# Substitutions at the interface of an antibody Fv and a DUF2783 protein

The target is a DUF2783 domain-containing protein from Pseudomonadota, possibly just one domain of it. The modelled site is a loop near its N-terminus and the helix that follows.

Target sequence: MAKLILSPNLEDADGFYEALLNVHEGLEDEETHALNARLVLVLANHIGNNEILADAIAASAEALKSR

Starting Fv: VH: QVQLVQSGAEVKKPGSSVKVSCKASGGSIFVNAISWVRQAPGQGLEWMGWIYSVAAARNYAQKFQGRVIITADESSNTAYMELNSLKSEDTAVYYCAKILAVPGGDDSGYAVQILDIWGQGTMVTVSS VL: DIVLTQTPLSLPVSLGDQASISCRSSQSLLDSNGNSYLHWYLQKPGQSPKLLIYKVSERASGVPDRFSGSGSGTDFTLKISRVEAEDLGVYFCSQADDDDRFTFGAGTKLELK

This is the structural model for those sequences.
């Protein structure tokens, strides 16, 4: 069965992270929120699987509770 | 590119705790998982656990569950391993290592995990 | 947990010899496509371990071609075609399982006769 992966899975974590930070440089808060929302949905479209996506939402929401 | 530098050697009494630090440079501990592995004198490697901060995920070896706490501080780019209730058997060199995910050979999406960059090690001696 | 059994535990050699180290897994390491995910680390005297071979046969950056890995499923071999002084140390096989837990073999010490 398809399963949300929460172990390391990025091929070039630092390269991706740097690219992400660079695209946010100079943005106002509203622009940052819009960019992140669009990026989340583009990535979600690539993943497609509803159980994985629901689990990702739950995991992200749980992280906000100061784990 | 990425380098991991660990805190200095420690001498501890049985029953106490130790907290070893692992500072990263050239990369981020937020998006890179950090694993902890120890090696008792003259012995092999024993995996203790890892932390993957961006995913809010931790994993501990069953042997250490309840005694080990692995944490990370993104602002200082430093990971920590705390081992409680120390015994003489805990005398070892403690390593931090970065997990590199490489593509697997199937279509599961599962990456193969290896330890590509290691810290210099921290000797912890537990003696009465 | 998956147990990795290395043989021999000590391998005395002369420089220039061929060396062969075995690692056996308690469970199959095959994926659905018939690939296996077994890795090798070398710990030279006084140093931290370093990745040597990953995914059975892939050499890490800077690792000379005298090192080769082979095997599948439960049986894996690391070979050194011509041992040099810089190759001395302890070799560990390793794997990470489906629950993202790492295990290591007990190690094979490659040492001069």
């Amino acid at each position: 069965m398809a399963k949300l992966i929460l172990s390391p899975n990025l091929e070039d974590a630092d390269g991706f992270y740097e690219a992400l930070l660079n695209v946010h440089e100079g943005l106002e808060d509203e622009e940052t929120h819009a960019l992140n929302a669009r990026l989340v949905l583009v990535l979600a479209n690539h993943i497609g699987n509803n159980e994985i996506l629901a689990d990702a939402i739950a995991a992200s929401a749980e992280a906000l509770k100061s784990r | 590119q990425v380098q991991l530098v660990q805190s200095g050697a420690e001498v501890k009494k049985p029953g106490s705790s130790v907290k070893v630090s692992c500072k990263a440079s050239g990369g981020s501990i937020f998006v890179n998982a950090i694993s902890w592995v120890r090696q008792a004198p003259g012995q092999g490697l024993e995996w203790m656990g890892w932390i993957y901060s961006v995913a809010a995920a931790r994993n501990y070896a069953q042997k250490f569950q309840g005694r080990v706490i692995i944490t990370a501080d993104e602002s200082s780019n430093t990971a920590y391993m705390e081992l409680n209730s120390l015994k003489s058997e805990d005398t070892a060199v403690y390593y931090c290592a970065k997990i590199l995910a490489v593509p697997g050979g199937d279509d599961s999406g599962y990456a193969v995990q290896i330890l590509d960059i290691w810290g210099q090690g921290t000797m912890v001696t537990v003696s009465s | 947990d998956i147990v990795l059994t290395q043989t021999p535990l000590s391998l005395p050699v002369s420089l220039g010899d061929q060396a062969s180290i075995s690692c056996r897994s308690s469970q199959s390491l095959l994926d659905s496509n018939g690939n296996s995910y077994l890795h090798w680390y070398l710990q030279k005297p006084g140093q931290s371990p370093k990745l040597l071979i990953y995914k059975v046969s892939e050499r890490a950056s800077g690792v000379p071609d005298r090192f080769s890995g082979s095997g599948s499923g439960t049986d894996f071999t690391l070979k050194i075609s011509r041992v040099e002084a810089e190759d001395l140390g302890v070799y560990f096989c390793s794997q990470a399982d489906d629950d993202d837990r790492f295990t290591f073999g007990a190690g094979t010490k490659l040492e001069l006769k």

Every structure and effect described here is predicted, and none rests on a measurement. Antibody residues carry H: (heavy) or L: (light) and are numbered sequentially along each chain. Unprefixed residues, such as L6, belong to the target. Each variant is built from and compared with the template, the best design so far.

## The heavy-chain loops across the site

Variant 1 combines H:S28->P and H:A111->Y. The serine rests against Y17 and hydrogen-bonds to D14 through backbone, while the alanine meets N9 with both packing and a backbone hydrogen bond. Predicted affinity decreases sharply, and no reliable complex emerges. Proline may disturb the backbone bond, or tyrosine may crowd N9.

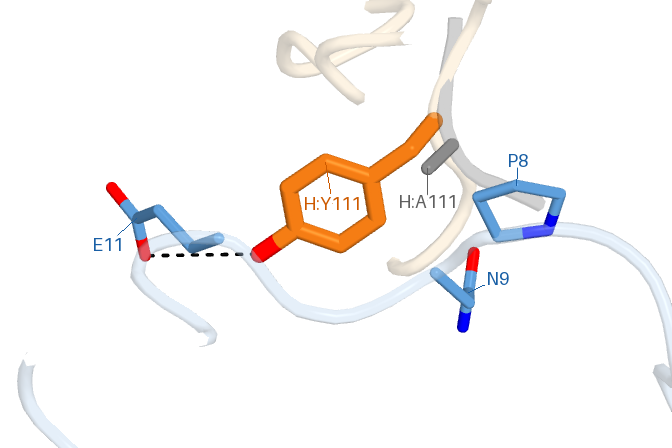
H:A111->Y beside P8, N9 and E11, with the old side chain gray, the new one orange and target residues blue. Throughout, dashed lines are the polar contacts of just the one model drawn; the text counts only contacts that most of the models share.

In variant 2, H:Y52->W replaces a ring lying across L6, S7 and P8, and H:Y110->N replaces one grazing I5 and N9. The result is a large predicted loss. The Fv cannot be placed with confidence, perhaps because tryptophan fits poorly against the loop.

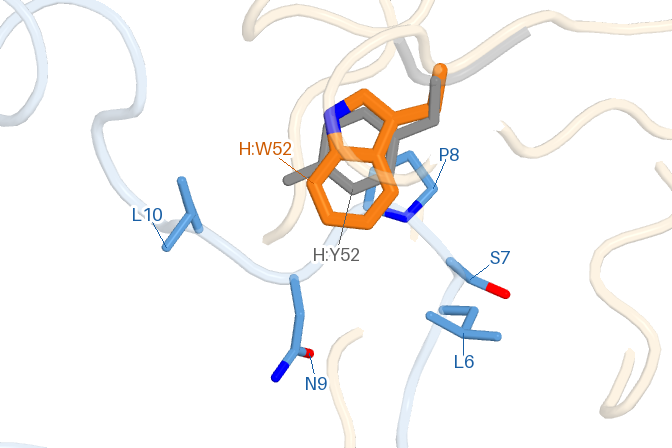
H:Y52->W beside target residues L6 to L10.

Variant 3 pairs H:Y52->V, at the same L6–P8 contact, with H:G27->F, where glycine brushes D14. This is expected to reduce affinity greatly. The binding mode is uncertain, but a short, branched valine probably cannot cover what the ring did.

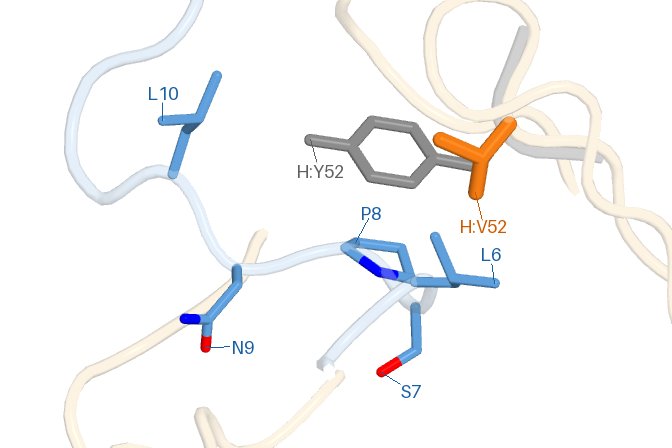
H:Y52->V with the target loop from L6 to L10.

Variant 4 carries H:A101->V and H:G105->N in CDR-H3. The alanine touches N9, and the glycine has no lasting partner. Predicted affinity increases, making this the template. Valine reaches P8, N9, L10 and E11, whereas H:N105 stays unengaged. The broader packing plausibly outweighs the loss of H:A111's packing on N9 and H:Q113's hydrogen bond to S7, though neither substitution is tested alone.

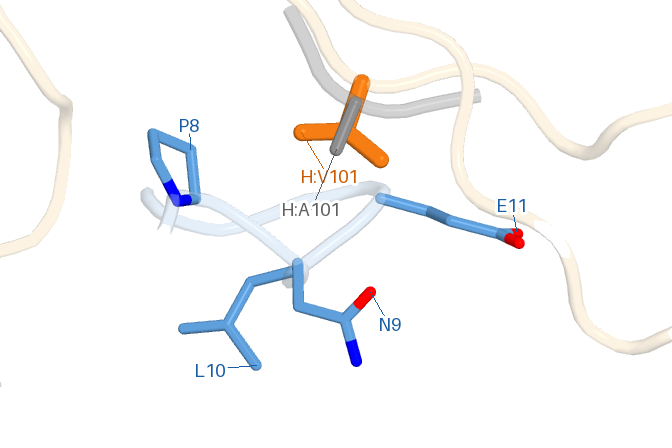
H:A101->V among P8, N9, L10 and E11.

## Around L6–P8 and the neighbouring helix

Variant 5 makes H:G26->A, H:S28->G, H:A57->P and L:D100->N. In the template, H:G26 skims D14, H:S28 engages D14 and Y17, H:A57 meets L6, and L:D100 hydrogen-bonds to S7. A large predicted loss follows, without a dependable structure. Altered loop flexibility or the missing charge near S7 could be responsible.

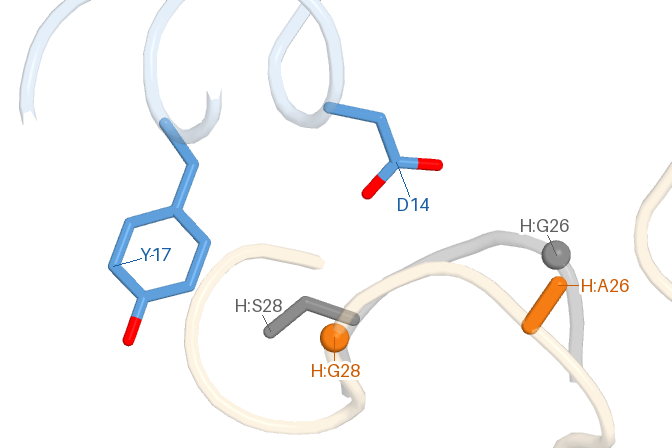
H:S28->G and H:G26->A near D14 and Y17.

H:Y52->W returns in variant 6, alongside H:G26->A, H:A56->F and H:L100->I. The tyrosine covers L6–P8 and H:A56 sits against A63, while H:G26 and H:L100 only graze D14 and E11, respectively. Predicted affinity decreases steeply. The new contacts are unresolved, but enlarged side chains may overfill the space at CDR-H2.

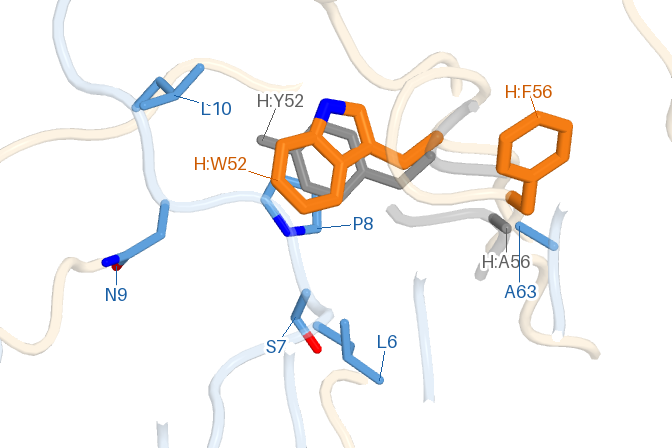
H:Y52->W and H:A56->F with L6 to L10 and A63.

Variant 7 joins H:Y52->S, over L6–P8, to H:Q113->I, where glutamine hydrogen-bonds to the P8 backbone. The pair is expected to reduce affinity substantially, and no convincing arrangement is found. Serine lacks the ring's surface and isoleucine's side chain cannot hydrogen-bond, so both may loosen the hold on P8.

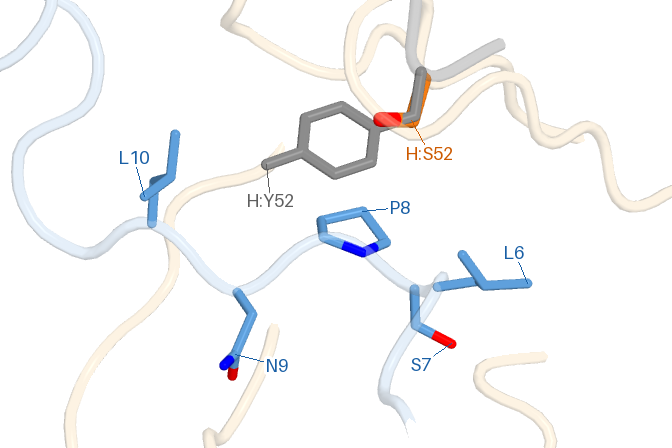
H:Y52->S next to target residues L6 to L10.

Variant 8 introduces H:W50->M and L:D100->Q. The tryptophan lies against S7 and P8, and the aspartate hydrogen-bonds to S7. There is a predicted loss. Methionine retains only P8, glutamine touches S7 and P8 without the bond, and H:A57 no longer packs against L6. Poorer anchoring of S7 is a likely cause.

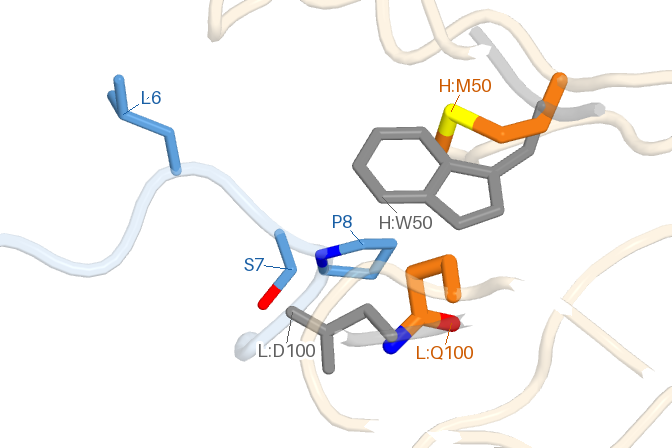
L:D100->Q and H:W50->M around L6, S7 and P8.

Variant 9 comprises H:F30->M, H:V31->M, H:A33->P and H:A111->L. H:F30 leans on Y17, H:V31 on A13 and Y17, and H:A33 on P8, while H:A111 just reaches P8 and N9. The predicted loss is large. With no trustworthy complex to inspect, distortion of CDR-H1 is only one possibility.

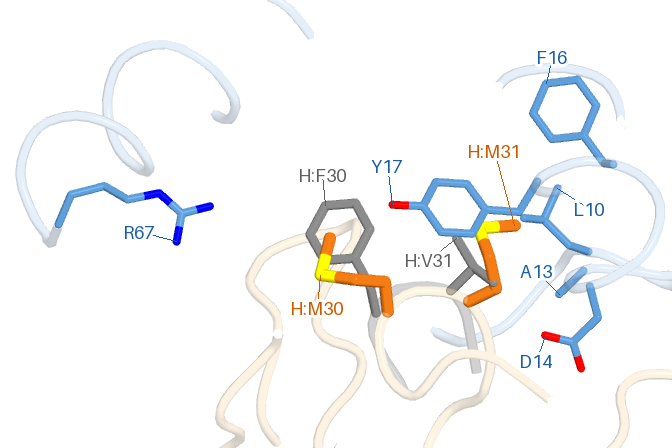
H:V31->M and H:F30->M near A13, D14 and Y17, with the variant laid onto the template's pose.

## CDR-H3 and CDR-H2 along the target loop

Variant 10 has H:P103->S and H:G104->A. The proline rests on E11, and the glycine makes no persistent contact. Together they are expected to enhance affinity, and both enter the template. Serine only brushes E11, but H:A104 now packs there and forms a backbone hydrogen bond to it. H:N105 also gains packing on I5 and a backbone hydrogen bond to N9. Replacing proline and glycine may let CDR-H3 settle closer to the target.

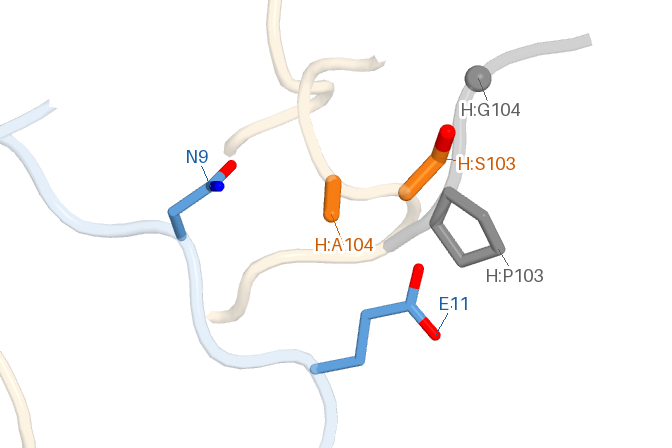
H:G104->A and H:P103->S beside N9 and E11, with the old binder laid onto the new pose.

In variant 11, H:Y52->M and H:Q113->Y alter the L6–P8 packing residue and the partner of the P8 backbone. Predicted affinity decreases. H:Y113 keeps that bond, packs against P8 and bonds to S7, but H:M52 touches P8 alone. The additions apparently do not make up for the reduced coverage.

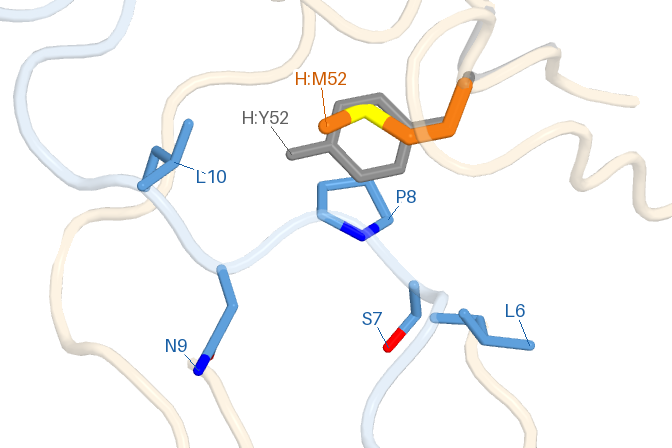
H:Y52->M alongside L6 to L10.

Variant 12 contains H:Y52->N, H:A57->E, H:N105->S and H:D107->N. Beforehand, H:Y52 spans L6–P8, H:A57 grazes L6, H:N105 engages I5 and N9, and H:D107 has no stable target partner. The outcome is a predicted loss. H:N52 bonds to the L6 and S7 backbone and touches P8, H:E57 packs against L6, H:S103 bonds to E11, and H:Q113 gains packing on P8. However, H:S105 disengages, H:A104 loses its hold on E11, and H:N107 remains free. The forfeited packing and backbone bonds may matter more than the new contacts.

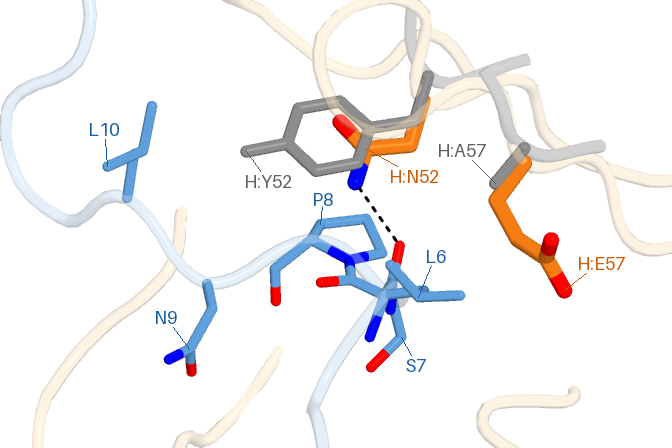
H:Y52->N and H:A57->E by the L6–L10 stretch.

## The helix face and the interface rim

Variant 13 applies H:F30->V and H:N32->Y, where phenylalanine contacts Y17 and asparagine hydrogen-bonds to D14. This is expected to reduce affinity. Tyrosine bonds to and packs against D14, but valine falls short of Y17, and H:S28 loses its backbone bond to D14. CDR-H1 probably sits less well on the helix.

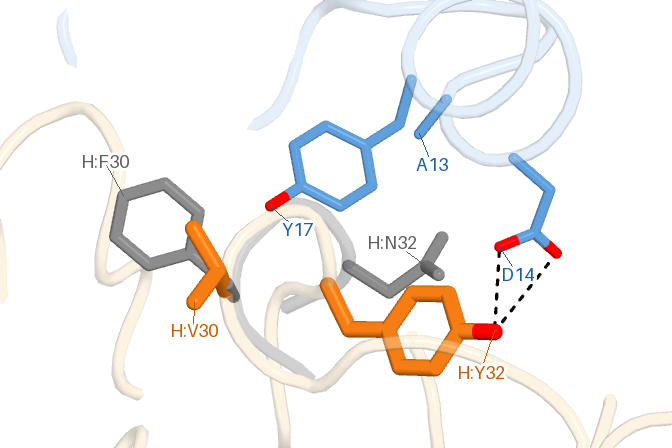
H:N32->Y and H:F30->V facing A13, D14 and Y17.

Variant 14 brings H:G27->P, H:Y110->R, L:L30->E and L:A96->V. The glycine skims D14, and the others lack consistent target contacts. A predicted gain makes this the template. Proline still only skims D14 and the rest stay unengaged, while H:A56 picks up packing on A63 and H:A104 on N9. The substituted residues' own contacts do not explain the gain, which may come indirectly from loop shape.

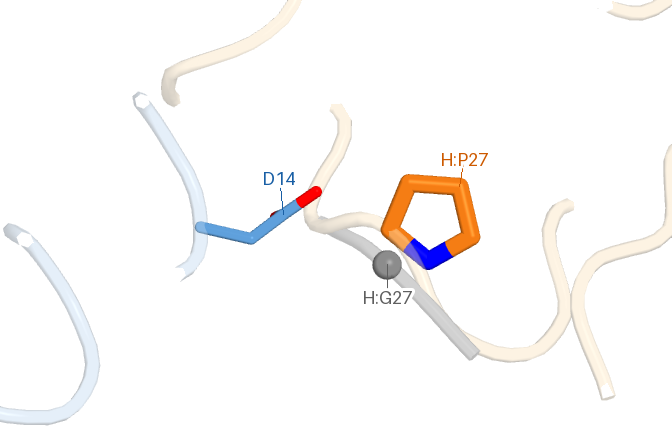
H:G27->P near D14.

Variant 15 couples H:Y52->F, removing the hydroxyl from the ring over L6–P8, with H:R58->L, at a position without a steady partner. Predicted affinity decreases. Phenylalanine touches the same residues and leucine gains no partner, so the contacts leave the cause open.

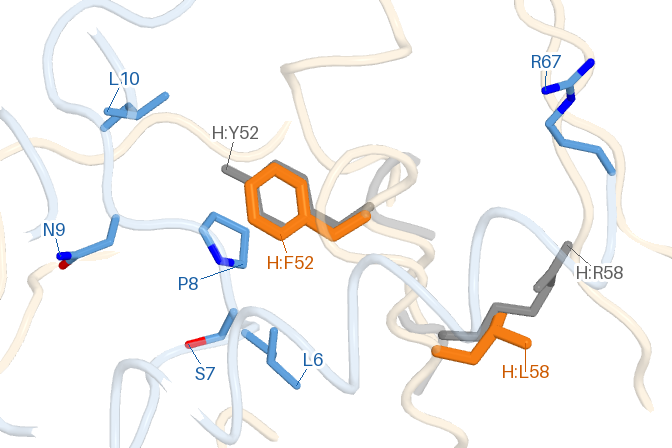
H:Y52->F and H:R58->L with L6 to L10 and R67.

Variant 16 makes H:P27->G, H:V31->P, H:I99->L and H:N105->L. H:P27 brushes D14, H:V31 meets A13 and Y17, H:I99 meets P8, and H:N105 engages I5 and N9. A large predicted loss results. Those contacts persist except at H:G27, but H:S28 loses its backbone bond to D14, which instead forms a salt bridge with H:K98. A shifted CDR-H1 may contribute, although the contacts hardly account for so large a change.

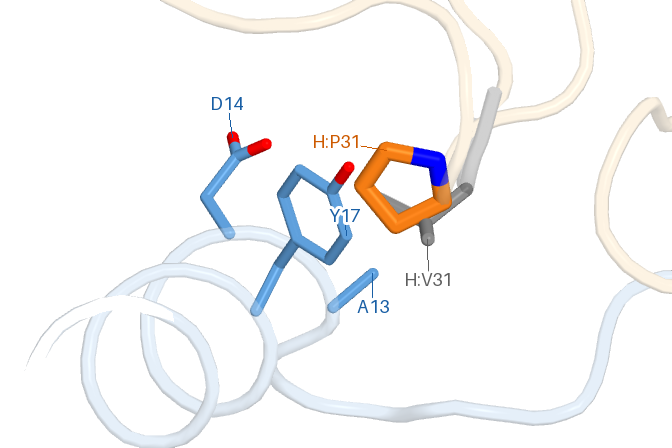
H:V31->P beside A13, D14 and Y17.

## The resulting interface

The best design is variant 14: VH: QVQLVQSGAEVKKPGSSVKVSCKASGPSIFVNAISWVRQAPGQGLEWMGWIYSVAAARNYAQKFQGRVIITADESSNTAYMELNSLKSEDTAVYYCAKILVVSANDDSGRAVQILDIWGQGTMVTVSS VL: DIVLTQTPLSLPVSLGDQASISCRSSQSLEDSNGNSYLHWYLQKPGQSPKLLIYKVSERASGVPDRFSGSGSGTDFTLKISRVEAEDLGVYFCSQVDDDDRFTFGAGTKLELK

It carries H:G27->P, H:A101->V, H:P103->S, H:G104->A, H:G105->N, H:Y110->R, L:L30->E and L:A96->V. Its predicted gain over the start is large, and its interface is modelled with moderate confidence.

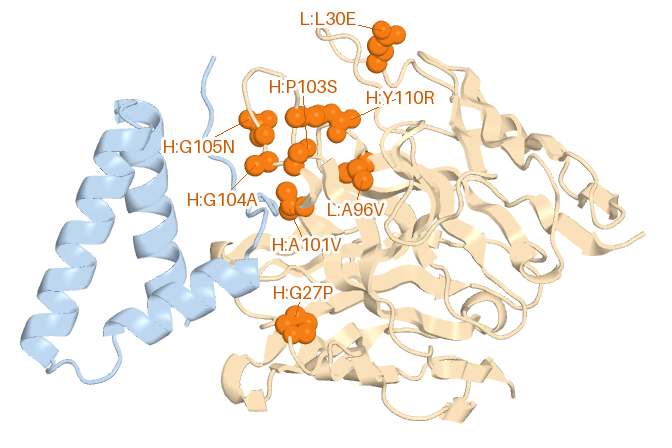
The whole final complex, with the target pale blue, the binder pale orange and side chains that differ from the start as orange spheres.

Around L6–P8, the predictions favor aromatic surface at H:W50 and H:Y52, supported by small alanines and aliphatic H:I99. They also favor a carboxylate at L:D100 for S7 and a hydrogen-bonding side chain at H:Q113 for the P8 backbone. Along N9–E11, they prefer compact, nonpolar H:V101 and H:A104, in a loop that allows backbone hydrogen bonds at H:A104 and H:N105. On the helix, they favor hydrophobic H:F30 and H:V31 against Y17, with H:S28 and H:N32 bonding to D14.

The changes to avoid are replacing H:Y52 and disrupting the H:S28 bond to D14. Every variant that does either shows a predicted loss, though always with multiple substitutions in play. Extra hydrogen bonds or a salt bridge bring no predicted gain here when they come with those changes.